A lone phenylalanine was the only aromatic residue in a largely acidic site on the target, a DUF433 domain-containing protein from a Poribacteria bacterium. The binder was an antibody Fv, numbered here sequentially along each chain. All structures and binding outcomes were computed, and no affinity measurement supports them.

Target sequence: MKKSMNKVNKMPKRTYKRVNLGKYIVADPYICHGKPTFKGTRKMVHCLIEAFESGFSIDELVDEAELPRAAIVEAIELAAKAVKKYYSVPYPKPKPIEEVIKEEAASSGGVTAGDKG

Starting design: VH: DVQLQESGPSLVKPSQTLSLTCSVTGDSIKSKSWSWIRKFPGNRLEYMGYVSSDGGTQYNPSLKSRISITRDTSKNQYYLDLNSVTTEDTATYYCANLSFKYWGQGTLVTVSA VL: DIVLTQSPATLSVTPGNSVSLSCRASQSVNGLLHWYQQKSHESPRLLIKYAFLLESGIPSRFSGSGSGTDFTLSINSVETEDFGMYFCQQRKRKAKTFGGGTKLEIK

A model of the two together, with the target as the first chain:
């Protein structure tokens, strides 16, 4: 089954480089088909993240996966960054604060002076 | 190095509670999670459950009405209680850490009248 | 629950030949599948973690492959010390279930 094509991927020549993703995590093209793994191992980061779906705590995962707690925290941080990076949608840029203040001052419906409560 | 040792009776009568102790040396049990596994005479392994570092437990659903795993961090021991045993509970019982890297030597418990 | 089905139940082999043992999961376990060896009168021994990661001290003639639902343990050039029981185990769920085992015996 062909997934949605990456519209920019016409690769003229294979060039495969290791990408350092943090203190504990690497994506190495020669390890686990380039999937992110914990350095010095073949433990895939996404498998660890999926273990949280099954109800494992961080401290249980330290025991289960034999990884430093900091490595597990780094994996969570990487996942959060990926969610932000890949699933955010376009939004209108906020106006500079000076424009917002000027527009409110010029509006006929300006700040409503409410009764002090 | 972490070492685990099972202890308890080798013979238990039907309807009684099977009670085993796992003694752990080389590490504190308080910050880690610890498991029980058994092997039946037909060479089938069965995961029984674990007690986690926070004192919570997880049990094999097939045993959940009969099993209890507890710990005593001051003695560095954790325990298996299996209630209402039958001859089908005859097995070799093993303690192990959560990753199943370290195992005890096993203790055979026979359930017989 | 995740059920692991190992086949064959018994595998007879002449030392020096190679074998492959199968483990099939009832649903995907991703790569969270371990393999254990248990010889007569011994505790189980962890061989392979996460489908293909060889545990320290295990001979290189052992290897693992697969992902998702279908996994294989391979032994290249079986030695007499390799006879015994082999179990797969899923670690995707907290309830860490085992397969029914494959007995490797001398032909």
């Amino acid at each position: 089954m062909k997934k949605s094509m990456n519209k920019v991927n016409k690769m003229p020549k294979r060039t495969y480089k290791r990408v350092n993703l943090g203190k504990y995590i690497v994506a190495d093209p020669y390890i686990c088909h380039g999937k992110p793994t914990f350095k010095g191992t073949r433990k895939m980061v996404h498998c660890l993240i999926e273990a949280f779906e099954s109800g494992f705590s961080i401290d249980e995962l330290v025991d289960e996966a034999e990884l430093p707690r900091a490595a597990i925290v780094e994996a969570i941080e990487l996942a959060a960054k990926a969610v932000k990076k890949y699933y955010s949608v376009p939004y209108p840029k906020p106006k500079p604060i000076e424009e917002v203040i000027k527009e409110e001052a010029a509006s006929s419906g300006g700040v409503t002076a409410g009764d002090k409560g | 190095d972490v070492q685990l040792q099972e202890s308890g009776p080798s013979l238990v009568k039907p309807s009684q509670t099977l009670s085993l102790t796992c003694s752990v040396t080389g590490d504190s049990i308080k910050s880690k999670s610890w498991s029980w596994i058994r092997k039946f005479p037909g060479n089938r392994l069965e995961y029984m459950g674990y007690v986690s570092s926070d004192g919570g437990t997880q049990y094999n659903p097939s045993l959940k009405s009969r099993i209890s795993i507890t710990r005593d961090t001051s003695k560095n021991q954790y325990y298996l209680d299996l209630n209402s045993v039958t001859t089908e509970d005859t097995a070799t019982y093993y303690c192990a850490n959560l990753s199943f890297k370290y195992w005890g030597q096993g203790t055979l418990v026979t359930v017989s009248a | 629950d995740i059920v692991l089905t190992q086949s064959p139940a018994t595998l007879s082999v002449t030392p020096g030949n190679s074998v492959s043992l199968s483990c099939r999961a009832s649903q995907s376990v991703n790569g969270l599948l371990h393999w254990y060896q248990q010889k007569s009168h011994e505790s189980p021994r962890l061989l392979i973690k996460y489908a293909f990661l060889l545990e320290s001290g295990i001979p290189s003639r052992f290897s693992g492959s697969g992902s998702g639902t279908d996994f294989t343990l391979s032994i290249n050039s079986v030695e007499t010390e390799d006879f015994g029981m082999y179990f797969c185990q899923q670690r995707k769920r907290k309830a860490k279930t085992f397969g029914g085992g494959t007995k490797l015996e001398i032909k």

In the starting model, the heavy chain lay against target E60, D63, E64 and E66. The light chain shared this acidic surface and extended to target F56, C47 and the basic loop residues R42 and K43. A script applied each trial's edits to the current lead, initially the starting design.

## Trial 1: heavy-chain 31 and 99

Heavy-chain S31R replaced a serine that grazed target D63, and heavy-chain S99G removed a hydrogen bond to target E66. Carrying both, the modelled complex appeared less stable than the current lead. No reliable pose emerged. Losing the serine hydroxyl may have mattered, but the edits could not be separated.

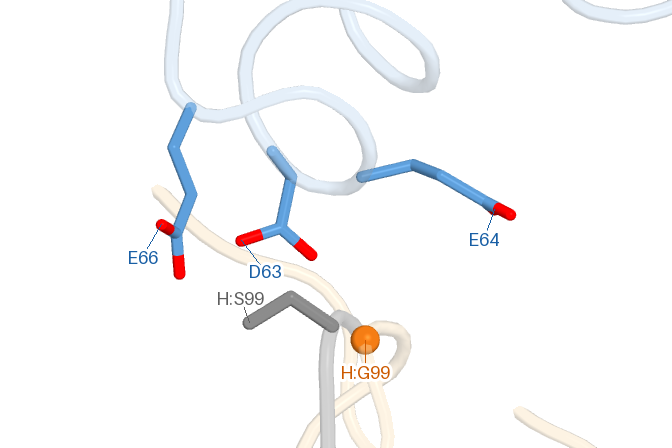
Heavy-chain S99G near target D63, E64 and E66, with the old side chain gray, the new one orange and target residues blue. In every panel, a dashed line is a polar contact in that particular model; a bond that most other predictions lack is treated as absent in the text.

## Trial 2: heavy-chain 50, light-chain 31

Heavy-chain Y50K changed a tyrosine that lay against target E60 and hydrogen-bonded to it, while light-chain G31P changed a glycine barely reaching target C47. Adding these edits was predicted to make binding much weaker. The placement became uncertain. Lysine may have been a poor substitute for the ring, or proline may have strained the loop.

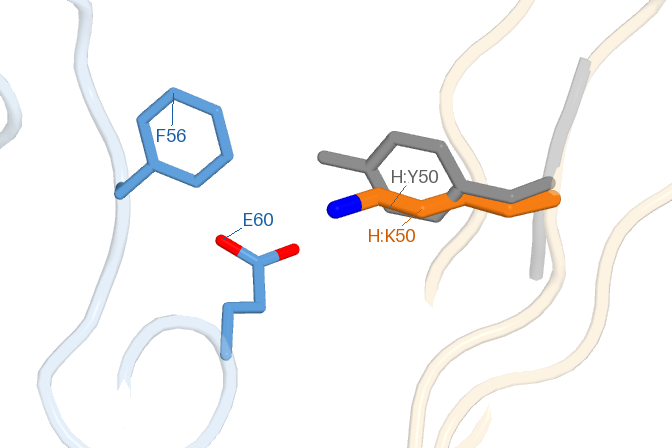
Heavy-chain Y50K, overlaid on the earlier pose, beside target F56 and E60.

## Trial 3: heavy-chain 53, light-chain 92

Heavy-chain S53H altered a marginal contact with target D59, and light-chain K92Y replaced a lysine whose backbone hydrogen-bonded to target S54. Here the pair sharply lowered predicted binding. The complex could not be modelled with confidence, and the original contacts offered no clear explanation.

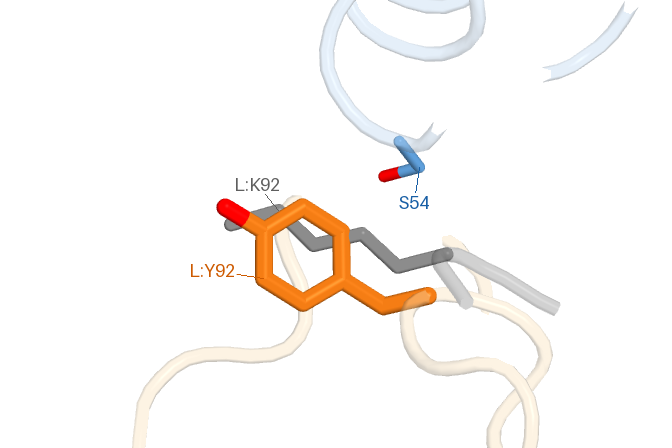
Light-chain K92Y, overlaid on the earlier pose, beside target S54.

## Trial 4: heavy-chain 98, light-chain 32

Heavy-chain L98I and light-chain L32Y replaced leucines that rested on target D63 and E64, and on target C47, respectively. Owing to these edits, the computed complex weakened greatly. Its geometry was unresolved. Either isoleucine's earlier branch or tyrosine's bulk could have disturbed a close fit.

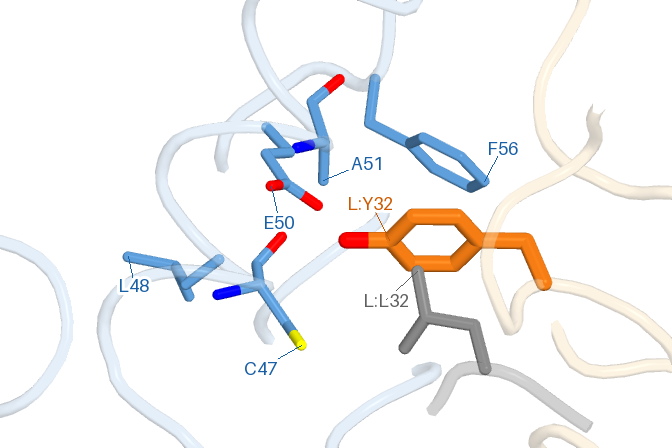
Light-chain L32Y among target C47, L48, E50, A51 and F56.

## Trial 5: heavy-chain 50 and 101, light-chain 30

Heavy-chain Y50T shortened the residue bonded to target E60, heavy-chain K101Y replaced a lysine skirting target E66, and light-chain N30R replaced a hydrogen-bonding partner of target E50. The variant was expected to bind far less tightly than the current lead. It yielded no dependable pose. Removal of the tyrosine was one possible cause among the three.

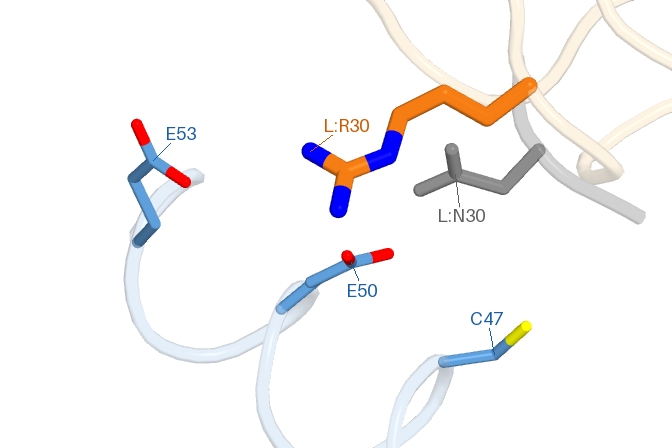
Light-chain N30R, overlaid on the earlier pose, near target C47, E50 and E53.

## Trial 6: heavy-chain 50 and 98, light-chain 50

Heavy-chain Y50H and L98D changed residues lying on target E60 and on target D63 and E64, while light-chain Y50K replaced a ring resting on target K43. Given these edits, the model expected greatly diminished binding. No pose was trustworthy. Repulsion was plausible, since aspartate was introduced beside acids and lysine beside a lysine.

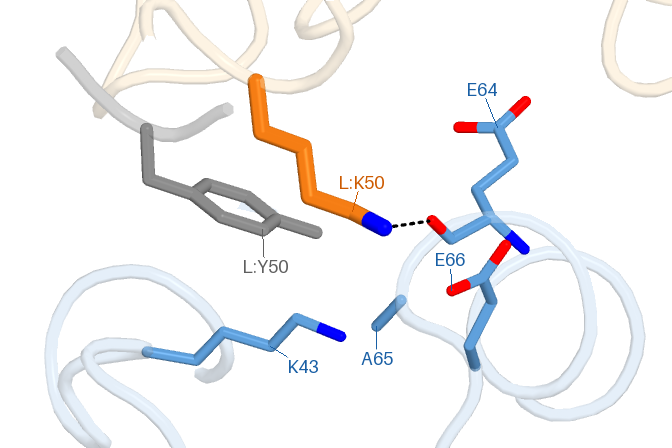
Light-chain Y50K near target K43, E64, A65 and E66.

## Trial 7: heavy-chain 33 and 99

Heavy-chain S33A and S99L removed hydroxyls from serines that hydrogen-bonded to target D63 and E66, respectively. Carrying them, the predicted complex appeared far less stable than the current lead. The binder found no settled position. Nonpolar side chains probably suited these carboxylates poorly, although neither edit was tested alone.

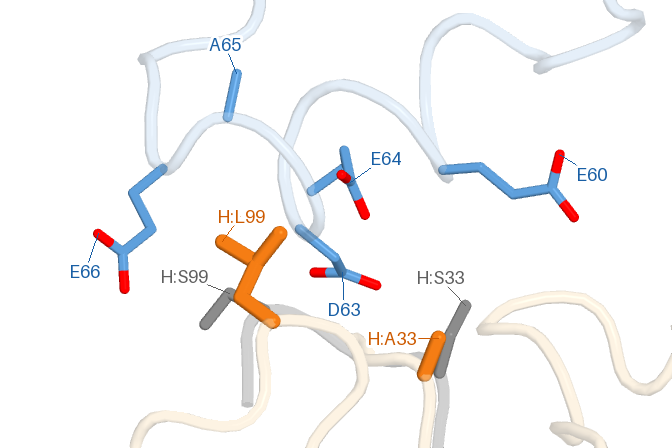
Heavy-chain S99L and S33A, overlaid on the earlier pose, near target E60, D63, E64, A65 and E66.

## Trial 8: heavy-chain 50, light-chain 32

Heavy-chain Y50H again replaced the tyrosine at target E60, now with light-chain L32G, which deleted the side chain touching target C47. Adding the pair was expected to make binding weaker. The pose was again uncertain. Every variant lacking this tyrosine had fallen behind, suggesting a need for its long, hydroxyl-tipped ring, though other edits always accompanied its loss.

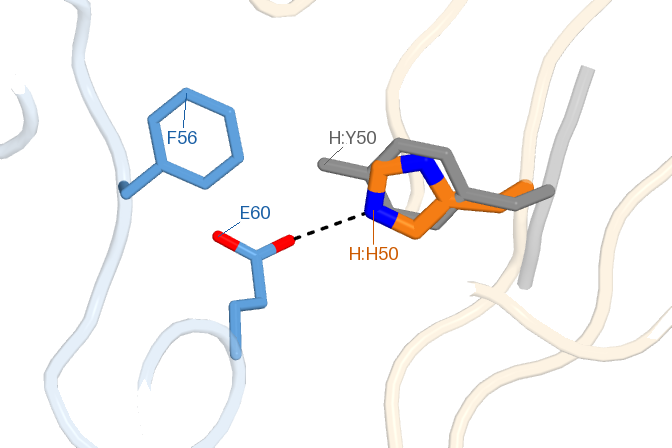
Heavy-chain Y50H beside target F56 and E60.

## Trial 9: heavy-chain 31, light-chain 50 and 52

Heavy-chain S31Y enlarged a residue at the fringe of target D63. Light-chain Y50G removed the ring on target K43, and light-chain F52W enlarged the one on target C32 and R42. Here the edits lowered predicted binding severely. With no credible pose, lost packing and added bulk both remained possible causes.

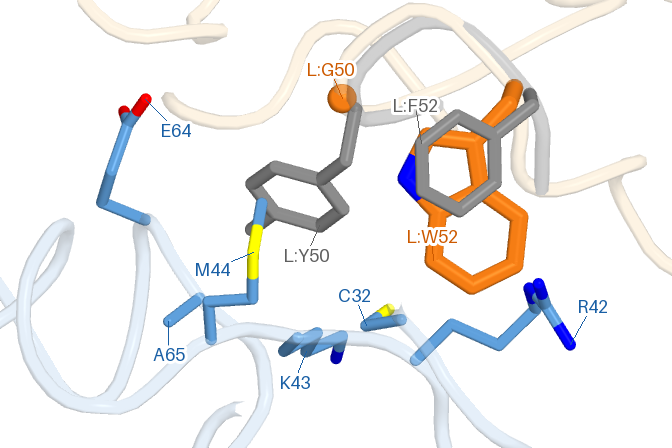
Light-chain F52W and Y50G, overlaid on the earlier pose, near target C32, R42, K43, M44, E64 and A65.

## Trial 10: light-chain 53

Light-chain L53D replaced a leucine that leaned on target R42. Owing to this edit, the modelled complex strengthened, and the variant became the current lead.

The aspartate lay along target T41, R42 and K43, hydrogen-bonded to the R42 backbone and formed a salt bridge with K43. Light-chain K49 and Y50 gained contacts with target K43 and A65, respectively, while heavy-chain S52 lost its packing on target E60. A short carboxylate probably suited this basic loop because it could satisfy both a charge and a backbone amide, which leucine could not.

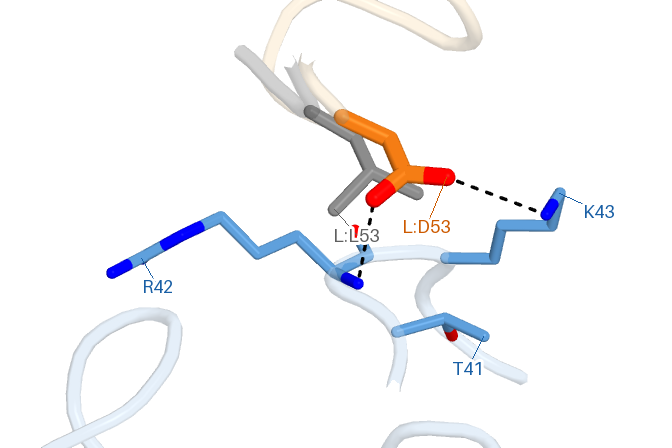
Light-chain L53D beside target T41, R42 and K43, with the old binder overlaid on the new pose.

## Trial 11: heavy-chain 33, light-chain 94

Heavy-chain S33G trimmed a serine bonded to target D63. Light-chain K94P replaced a lysine that, in the starting model, crossed target G55 and F56 and paired with E60. The variant was predicted to bind much less tightly than the current lead. No convincing pose remained. Lost polar contacts or altered loop flexibility could have been responsible.

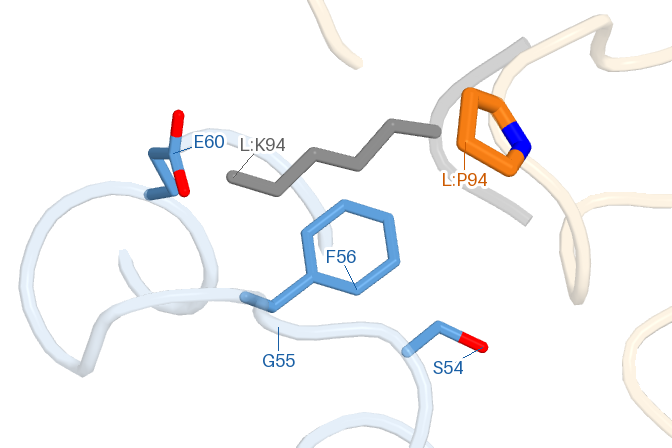
Light-chain K94P, overlaid on the earlier pose, near target S54, G55, F56 and E60.

## Trial 12: heavy-chain 54

Heavy-chain D54K reversed the charge of a residue with no persistent target contact. Given this edit, the model expected essentially unaltered binding, and the current lead was retained. The lysine formed a salt bridge with target D59, but heavy-chain K32 left target D63. The changes may have cancelled, or a peripheral ion pair may have been worth little.

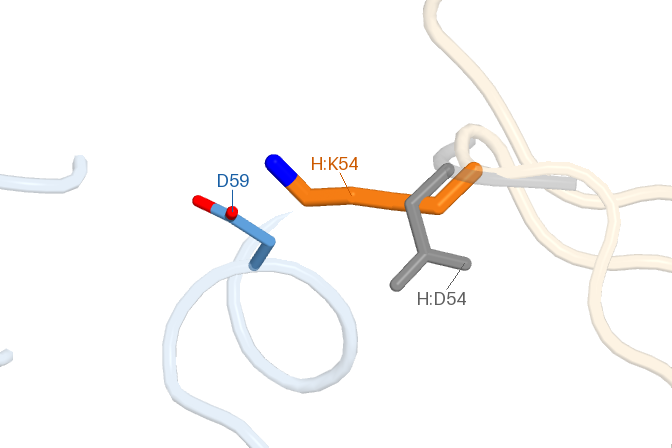
Heavy-chain D54K beside target D59.

## Trial 13: light-chain 53

Light-chain D53Q neutralised the aspartate engaging target R42 and K43. Carrying it, the computed complex appeared less stable than the current lead. Glutamine touched only target T41, without the salt bridge or backbone hydrogen bond, and light-chain N30, K49 and Y50 also lost contacts. Together with the leucine comparison, this suggested that the loop favored negative charge over polarity alone.

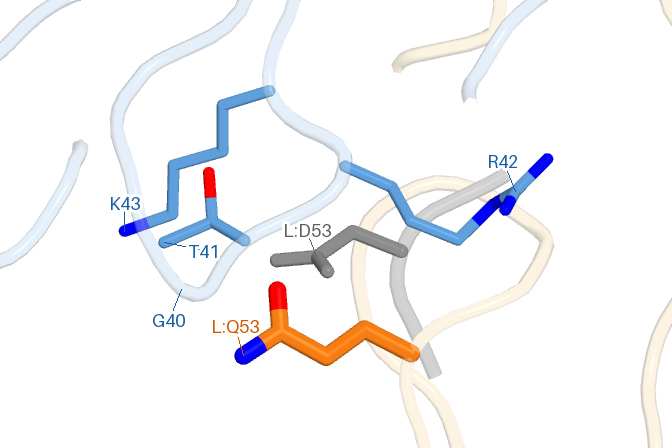
Light-chain D53Q near target G40, T41, R42 and K43.

## Trial 14: light-chain 30 and 93

Light-chain N30R replaced the asparagine bonded to target E50, and light-chain R93A shortened an arginine that brushed target S54 and F56. Adding both was predicted to make binding tighter, and they entered the current lead.

The new arginine stretched over target E50 to a salt bridge with target E53, while the alanine made no lasting contact. Heavy-chain Y50 gained packing on target F56 and heavy-chain S52 bonded to target E60, although heavy-chain S33 and S99 each lost a hydrogen bond. Arginine's reach and charge plausibly suited this acidic helix, but the credit could not be divided. Its presence in trial 5 showed how companion edits could change an outcome.

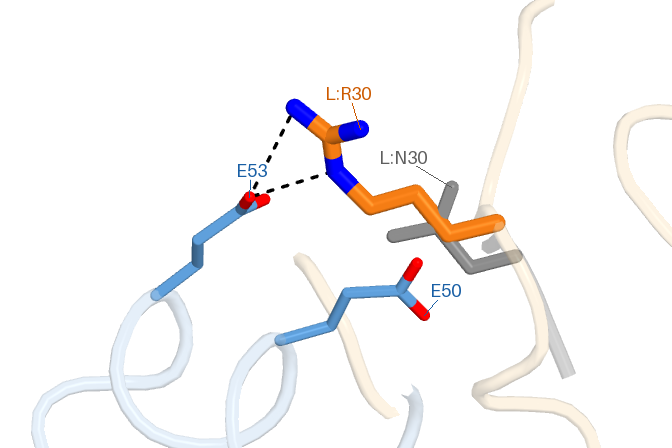
Light-chain N30R beside target E50 and E53.

## Trial 15: light-chain 50 and 55

Light-chain Y50D replaced a ring lying on target K43, C47 and A65, and light-chain E55G removed a negative charge near target E66. Here the edits greatly lowered predicted binding. Neither new residue held a target contact, and other contacts shifted in both directions. Losing the ring probably outweighed any relief of repulsion, consistent with the lysine and glycine variants at light-chain 50.

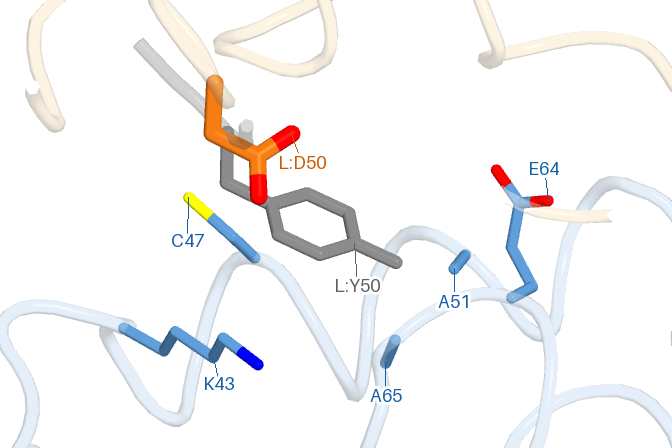
Light-chain Y50D near target K43, C47, A51, E64 and A65.

## Trial 16: heavy-chain 99

Heavy-chain S99R enlarged a serine that now rested on target E64. Owing to this edit, the predicted complex weakened greatly. Arginine kept that contact and formed a salt bridge with target E66, but heavy-chain Y50, S52 and Q58 lost contacts with target F56, E60 and S54, respectively. The long side chain apparently displaced the heavy chain. A preference for a small polar residue would also fit the glycine and leucine variants.

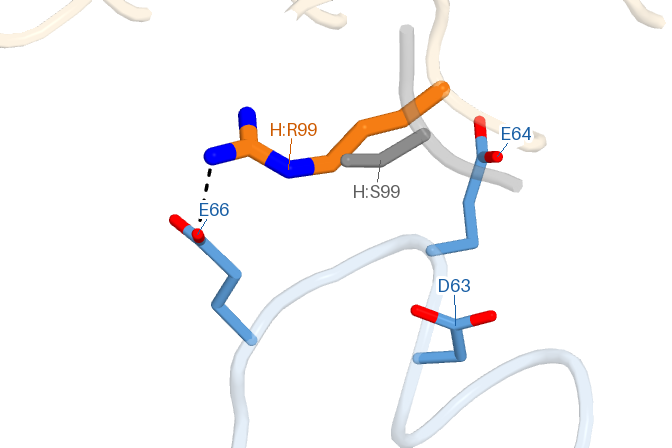
Heavy-chain S99R near target D63, E64 and E66.

## Trial 17: heavy-chain 52, light-chain 53

Heavy-chain S52F replaced a serine hydrogen-bonded to target E60, and light-chain D53E lengthened the acid bound to target R42 and K43. The variant was expected to bind far less tightly than the current lead. Its pose could not be established. Phenylalanine may have crowded target E60, or glutamate may have overshot the loop despite retaining the charge.

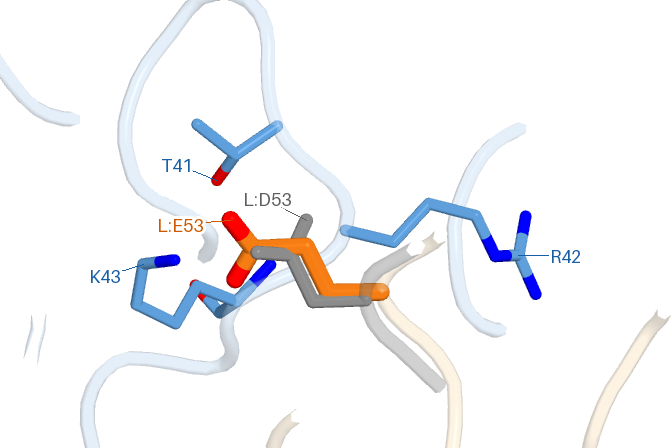
Light-chain D53E, overlaid on the earlier pose, beside target T41, R42 and K43.

## Trial 18: heavy-chain 101, light-chain 52 and 92

Heavy-chain K101S replaced a lysine now paired with target E66, and light-chain F52V a ring now on target M44. Light-chain K92N replaced a lysine that paired with target E53 and bonded through its backbone to target S54. Given these edits, the model expected improved binding, and all three were kept.

The serine hydrogen-bonded to target E66, the valine backbone bonded to target R42, and the asparagine only grazed target S54. Light-chain R30 gained a bond to the target E50 backbone, while a few other contacts lapsed. Smaller side chains may have allowed a closer fit despite the lost salt bridges, but no edit was isolated.

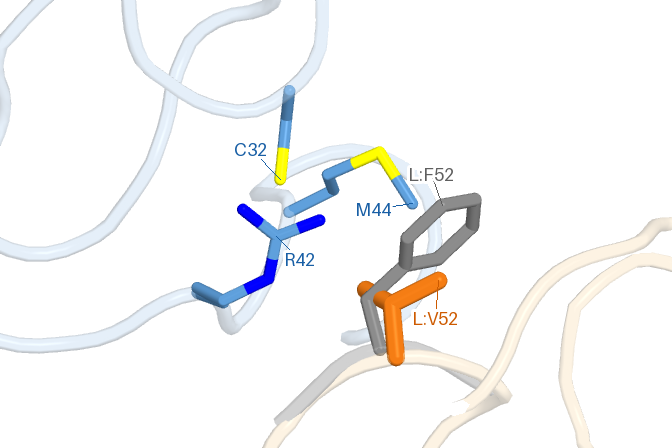
Light-chain F52V near target C32, R42 and M44.

## Preferences of the target

The best design overall carried heavy-chain K101S and light-chain N30R, F52V, L53D, K92N and R93A. Its interface was confidently modelled, and its predicted binding far exceeded that of the start.

Final design: VH: DVQLQESGPSLVKPSQTLSLTCSVTGDSIKSKSWSWIRKFPGNRLEYMGYVSSDGGTQYNPSLKSRISITRDTSKNQYYLDLNSVTTEDTATYYCANLSFSYWGQGTLVTVSA VL: DIVLTQSPATLSVTPGNSVSLSCRASQSVRGLLHWYQQKSHESPRLLIKYAVDLESGIPSRFSGSGSGTDFTLSINSVETEDFGMYFCQQRNAKAKTFGGGTKLEIK

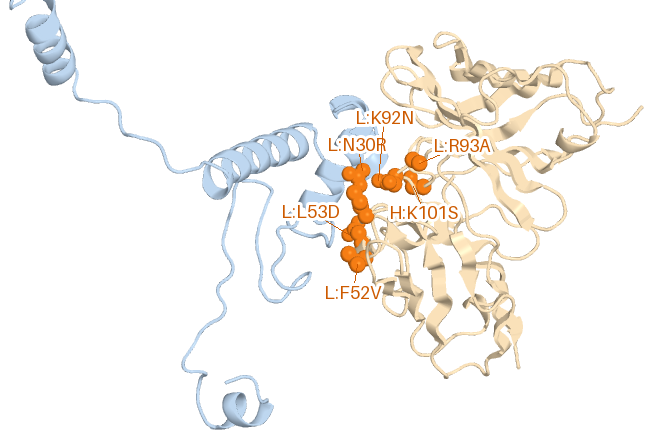
The whole final complex, with the target pale blue, the binder pale orange and side chains differing from the start as orange spheres.

The predictions most clearly favored aspartate at light-chain 53, facing target R42 and K43. With less certainty, they favored arginine at light-chain 30 for target E50 and E53, and smaller residues at heavy-chain 101 and light-chain 52, 92 and 93.

They also supported keeping tyrosine at heavy-chain 50, against target F56 and E60, and at light-chain 50, against target C47 and A65. Leucines at heavy-chain 98 and light-chain 32 supplied further packing. Serines at heavy-chain 33, 52 and 99 suited the acidic stretch from target E60 to E64, while light-chain R91 and K49, never edited, paired with target E64 and E66.

The predictions argued against removing either tyrosine, adding bulk at the small serines, introducing proline into the contacting loops or neutralising light-chain D53, although much of this evidence came from combined edits. An extra salt bridge was not sufficient in itself, and positive charge appeared useful only where it fitted without disturbing the surrounding contacts.